Swapping side chains on a nanobody against a SixA phosphatase family protein

We start with a nanobody of 115 residues, modelled against a SixA phosphatase family protein from Thermoproteaceae. It sits with all three CDR loops on a patch made of a strand, a helix and the loops that follow them.

The target sequence is: MAEVLHSGKARARQTAEIFSRRLGAPVRKVDGLAPNDDPRIWASRAEALAADVMLVGHLPHLSRLASLLLVGDPQREVVKFRYSGVARLERGEAGWRLAWYVTPDIAP

The starting binder is: QVQLVESGGGLVQAGGSLRLSCAASGFTVENYYMAWYRQAPGKEREWVAAINSIGGGTKYADSVKGRFTISRDNAKNTVYLQMNSLKPEDTAVYYCYVLLETSYWGQGTQVTVSA

Computed backbone of the complex, before any changes:
């Protein structure tokens, strides 16, 4: 994991800092991850990524972003985020696909 | 202040080569994700190549793989795009890009490839 990027909002930043420590990856704030931001911003950025990044954001944006990448329609839900769930999406020759989805246990 | 200044564009015959430069100021190119984009007349801006600051890596659009190489010189705080085997379809304005807290773009440099 090359970086953990977050919205800057308190819960997202705190979650991103936890993942940063556990993964040994640097963390920073970026725009475009707020709950009502246009998912096309990060869909476009994701196409250009050269390494794995983790995005820590909010609903409904994360759901819309995942849907836009996976099926081309941000309003067609294909990943149901229930908790601090983690979805891995991978870019292959035919487009994006969901590699796995997990709900991490954050109990102390 | 963040600033990106592209140079090295020009007119070249098909099969030729150009090297574009993006001189950066206000941040260190080594530490951030950077990319080249291009925009042909009447078309949307498209991603061409990217270089990651951490873990090191490069990625290319399918249309330029094997022909274009992105690199950086940390001492000069500059990112390059080496463009070989140029085709008329590569004609576009080429933009340097960095993702800091938001997207920053250069003013662009024109590349024109004649048949």
């Amino acid at each position: 994991m090359a970086e953990v990027l977050h919205s800057g909002k308190a819960r997202a930043r705190q979650t991103a800092e936890i993942f940063s420590r556990r993964l040994g990856a640097p963390v920073r704030k970026v725009d475009g991850l707020a709950p009502n931001d246009d998912p096309r911003i990060w869909a476009s950025r994701a196409e250009a990524l050269a390494a794995d990044v983790m995005l820590v954001g909010h609903l409904p944006h994360l759901s819309r972003l995942a849907s836009l990448l996976l099926v081309g329609d941000p309003q067609r839900e294909v990943v149901k985020f229930r908790y601090s769930g983690v979805a891995r999406l991978e870019r292959g020759e035919a487009g994006w696909r969901l590699a796995w989805y997990v709900t991490p246990d954050i109990a102390p | 202040q963040v600033q990106l200044v592209e140079s090295g564009g020009g007119l070249v015959q098909a099969g030729g080569s150009l090297r574009l430069s993006c001189a950066a100021s206000g941040f260190t190119v080594e530490n951030y994700y950077m990319a080249w984009y291009r925009q042909a007349p009447g078309k949307e801006r498209e991603w061409v190549a990217a270089i990651n600051s951490i873990g090191g890596g490069t990625k290319y659009a399918d249309s330029v793989k094997g022909r274009f190489t992105i690199s950086r010189d940390n001492a000069k705080n500059t990112v390059y795009l080496q463009m070989n085997s140029l085709k008329p379809e590569d004609t576009a304005v080429y933009y340097c890009y960095v993702l800091l807290e938001t997207s920053y773009w250069g003013q662009g440099t024109q590349v024109t490839v004649s048949a």

Every structure and outcome here is computed from a predicted interface, and none is measured. Residues are numbered sequentially along each chain, without an antibody numbering scheme.

On one side, the binder's CDR3 runs past target R28 and D31, hydrogen bonding to them through its backbone and through T102. Binder L99 rests on target W42 and R45, and binder S103 hydrogen bonds to that same R45. Binder Y32 lies against target R28. On the other side, binder Y33, W47, N52 and K59 gather around target A48 to A51, where the helix ends. Each new design is compared with the baseline, the best design so far, and every swap is in the binder.

Consider Y33->W + L99->G. Relative to the baseline, predicted affinity is sharply lowered. Y33 lies against target A48 and L49 and hydrogen bonds to the A48 backbone, while L99 covers target W42 and R45. With one enlarged and the other stripped away, the binder cannot be placed reliably. Either swap could be responsible, and we keep neither.

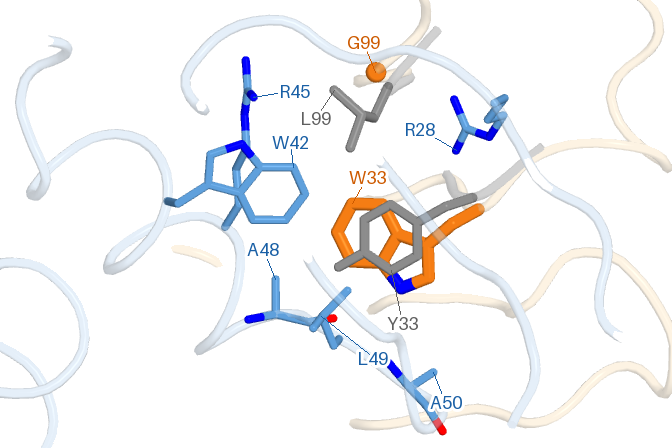
Y33->W + L99->G is overlaid on the baseline pose near target W42, R45, A48 and L49, with old side chains gray, new ones orange and target residues blue. The close-ups each come from a single predicted structure, whose polar contacts are dashed; the discussion ignores those that don't recur across predictions.

Introducing L99->K greatly decreases the expected affinity. Leucine offers target W42 and R45 a nonpolar surface, and its backbone bonds to target R28. Lysine yields no trustworthy pose, so we can only infer that a positive charge is unwelcome beside those arginines. Leucine stays.

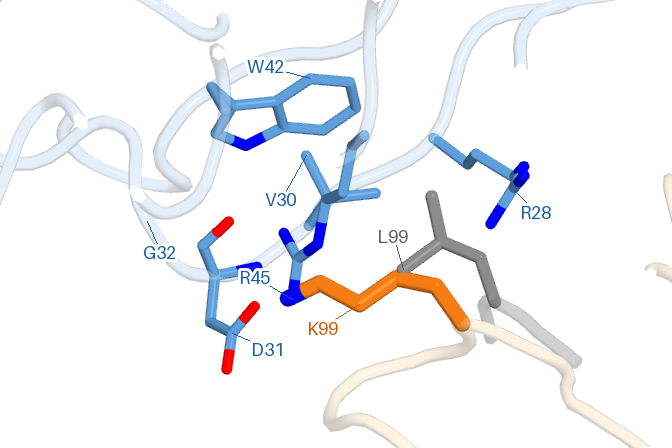
L99->K is overlaid on the baseline pose, with target R28, V30, W42 and R45.

For the L100->G variant, computed affinity holds about steady. The contact here is a backbone hydrogen bond to target R28, which glycine also makes. The side chain seems to contribute little, but removing it gains nothing, so the baseline stands.

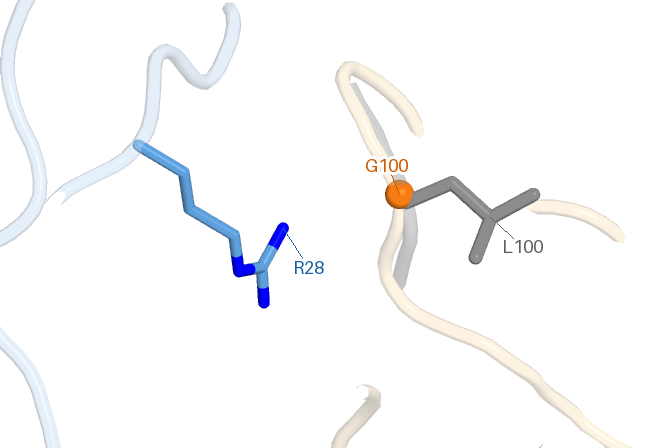
L100->G is shown with target R28.

Now take A50->G. Modelled affinity is neither clearly raised nor lowered. Binder A50 only grazes target A48 and the target's own A50, and glycine grazes just the latter. There is apparently little to lose, and we stay with alanine.

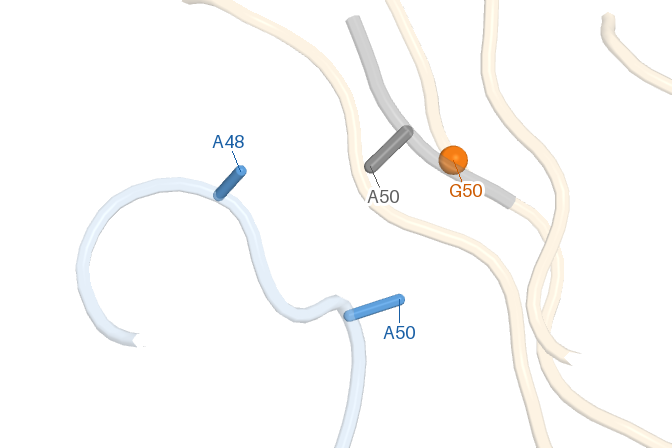
Binder A50->G is shown with target A48 and A50.

Introducing G57->Y decreases predicted affinity by a wide margin. Glycine sits just within reach of target A50, and with tyrosine the binder's placement becomes uncertain. The ring may lack room, or the loop may need glycine's flexibility; the contacts cannot tell us which. We drop the swap.

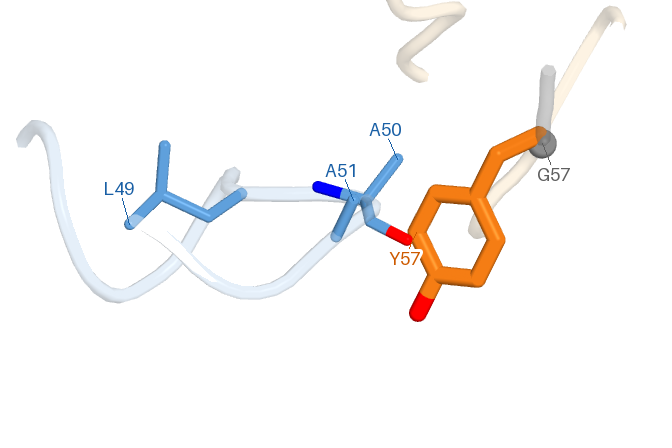
G57->Y is overlaid on the baseline pose beside target L49, A50 and A51.

For K59->W, the expected affinity declines steeply. Lysine lies along target A50 and hydrogen bonds to the backbone of target L49. Tryptophan gives no dependable pose, perhaps because a rigid ring cannot copy that slender reach. We keep lysine.

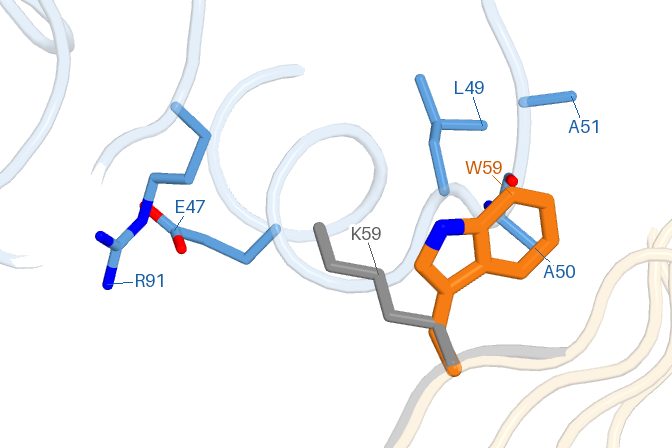
K59->W is overlaid on the baseline pose near target E47, L49, A50 and A51.

Consider T102->K. Predicted affinity is lowered. Threonine hydrogen bonds to target D31, and you might expect lysine to pair with that acid, yet no convincing pose emerges. Its length, or repulsion from target R45 nearby, may be the trouble. Threonine remains.

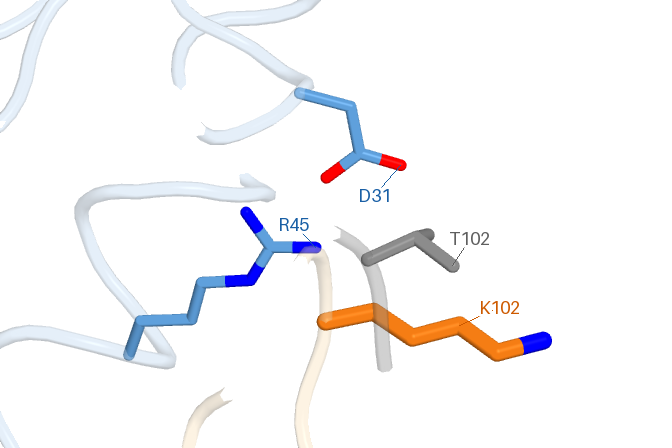
T102->K is shown with target D31 and R45.

Introducing N52->S leaves computed affinity essentially unchanged. Asparagine presses against target A50 and A51, which serine only brushes, while binder K59 gains a hydrogen bond to the backbone of target E47. These changes may cancel, or both may be minor. The baseline stands.

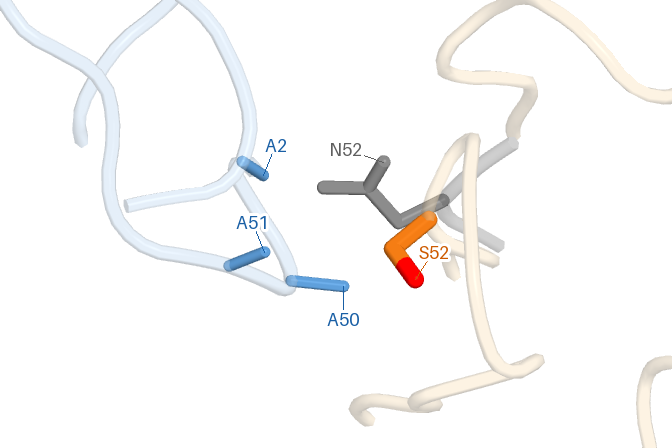
N52->S is shown with target A50 and A51.

For the S103->Y variant, modelled affinity declines heavily. Serine hydrogen bonds to target R45, whereas tyrosine leaves the complex without a reliable arrangement. Both carry a hydroxyl, but the bulky ring probably puts it in an unsuitable place. We set this design aside.

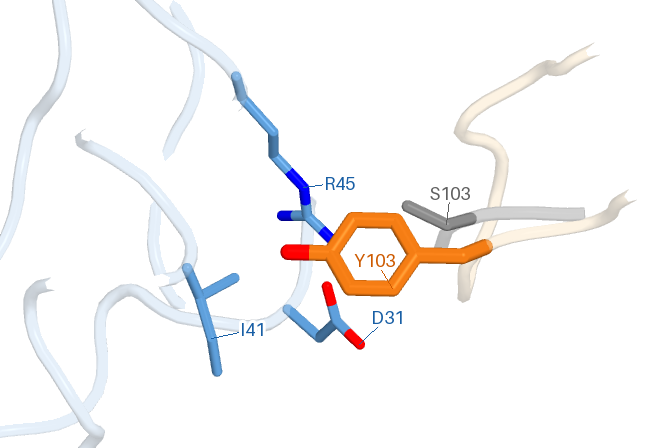
S103->Y is overlaid on the baseline pose with target D31, I41 and R45.

Now consider A50->T. Predicted affinity is raised. Where alanine hardly reaches the target, threonine hydrogen bonds to the backbone of target A48 and settles against target A50. Binder K59 also bonds to the target E47 backbone, and binder L99 meets target V30. The end of a helix often exposes carbonyls, so a short hydroxyl side chain plausibly suits it. This becomes the baseline.

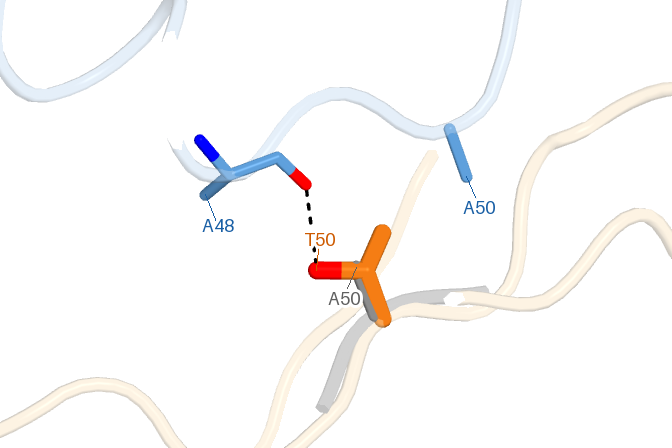
Binder A50->T is shown with target A48 and A50.

Introducing N52->A + S103->D increases the expected affinity. Alanine trades asparagine's packing against target A51 for a light touch, while aspartate turns the hydrogen bond with target R45 into a salt bridge. Binder E101 gains a salt bridge to target K29 and packs against K29 and V30, though the contacts K59 and L99 just acquired disappear. Charge pairing is a likely explanation, but neither swap is tested alone. We carry both forward.

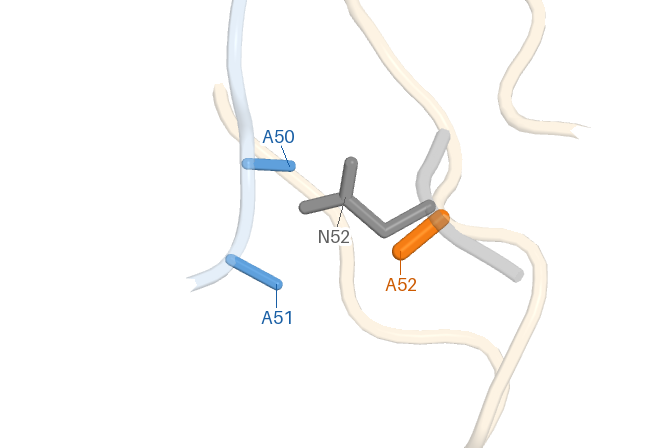
N52->A is shown with target A50 and A51.

For K59->Y, computed affinity declines sharply. Tyrosine still lies against target A50, but hydrogen bonds to target D52 in place of the L49 backbone. Binder Y33 picks up target A2, while binder T50 loses its packing against target A50 and binder E101 loses its hold on target K29. Both aromatics tried here fare poorly, suggesting that the site favors lysine's slim shape and backbone bond. Lysine stays.

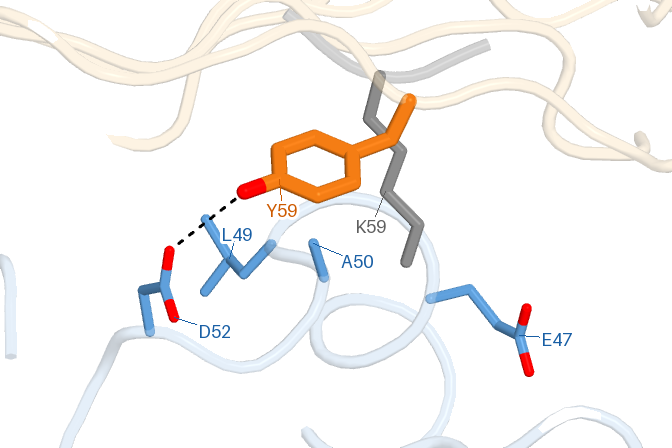
K59->Y is shown with target E47, L49, A50 and D52.

Take T102->H. Predicted affinity is neither appreciably raised nor lowered. Histidine preserves the hydrogen bond to target D31, and binder L99 regains target V30. Keeping that bond may be why histidine is tolerated where lysine is not. We continue with threonine.

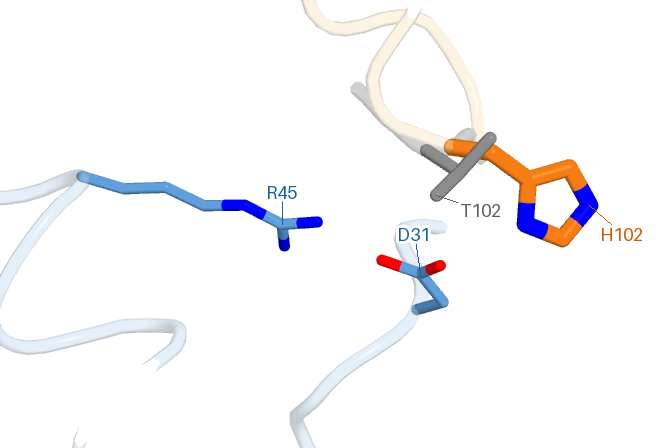
T102->H is shown with target D31 and R45.

Introducing Y33->E increases modelled affinity. In this baseline, tyrosine merely rests against target L49. Glutamate keeps that contact, extends it to target A50, and hydrogen bonds to the backbone of target A50 and A51. A carboxylate can accept bonds from backbone NH groups, which probably makes it a better match for this loop. This is our new baseline.

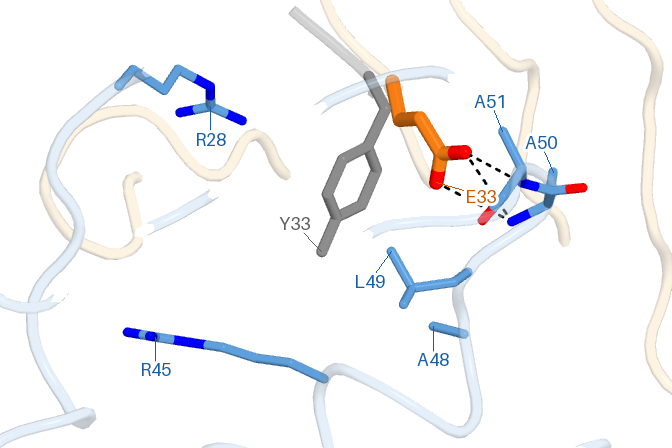
Y33->E is shown with target A48, L49, A50 and A51.

For T102->H, now in the presence of E33, the expected affinity holds roughly steady. Either side chain hydrogen bonds to target D31, so the two again look interchangeable. Threonine is retained.

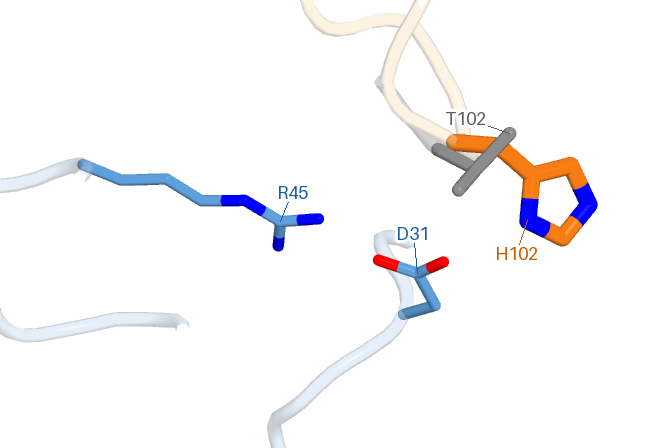
T102->H is shown again beside target D31 and R45.

Consider T50->N + Y97->P. Predicted affinity is greatly lowered. T50 bonds to the target A48 backbone and sits against target A50, while Y97 only skims target R45. The variant cannot be positioned with any certainty. Asparagine may spoil threonine's fit, or proline may distort the base of CDR3, but we cannot separate the two. Neither is kept.

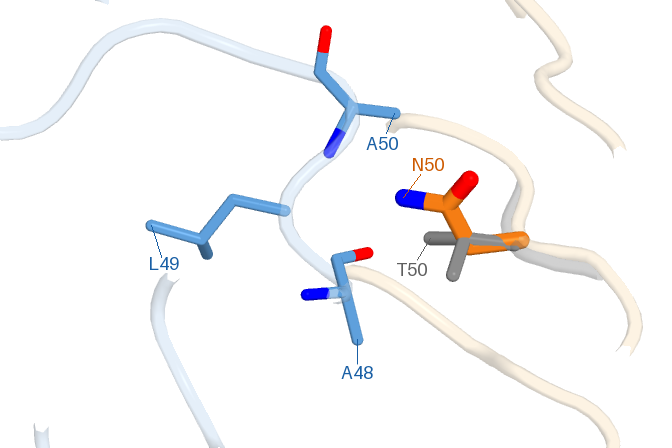
T50->N is overlaid on the baseline pose with target A48, L49 and A50.

The best design overall therefore carries Y33->E + A50->T + N52->A + S103->D. Its interface is modelled with confidence, and it is predicted to bind far better than the start.

Its sequence is: QVQLVESGGGLVQAGGSLRLSCAASGFTVENYEMAWYRQAPGKEREWVATIASIGGGTKYADSVKGRFTISRDNAKNTVYLQMNSLKPEDTAVYYCYVLLETDYWGQGTQVTVSA

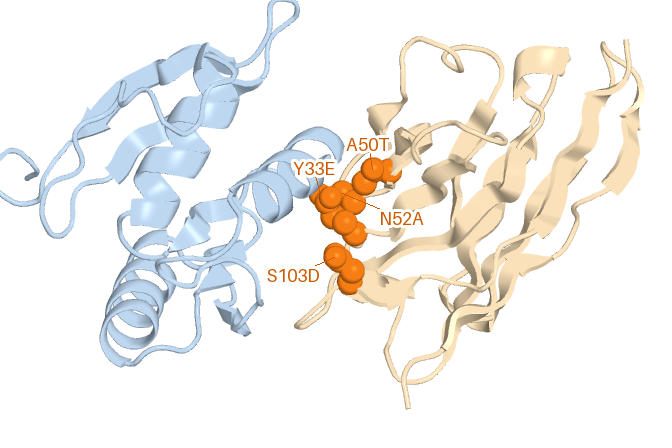
The whole final complex is shown with the target pale blue, the binder pale orange and the side chains that differ from the start as orange spheres.

So what does this target want? Where its helix ends, the predictions favor side chains that hydrogen bond to exposed backbone: glutamate at binder position 33, threonine at 50 and lysine at 59. Binder Y32 and W47 supply packing, though neither is varied here.

Along CDR3, they favor leucine at 99 against target W42 and R45, a hydrogen bonding partner for target D31 at 102, either threonine or histidine, and acids at 101 and 103 facing target K29 and R45. The case for E101 rests on contacts alone, and D103 is tested only together with alanine at 52. Binder position 100 appears to work through its backbone, and 52 tolerates a smaller residue.

The predictions argue against aromatic rings at binder positions 57, 59 and 103, against lysine at 99 or 102, and against the pairs Y33->W + L99->G and T50->N + Y97->P. On this surface, they favor well placed polar groups and complementary charge over added bulk.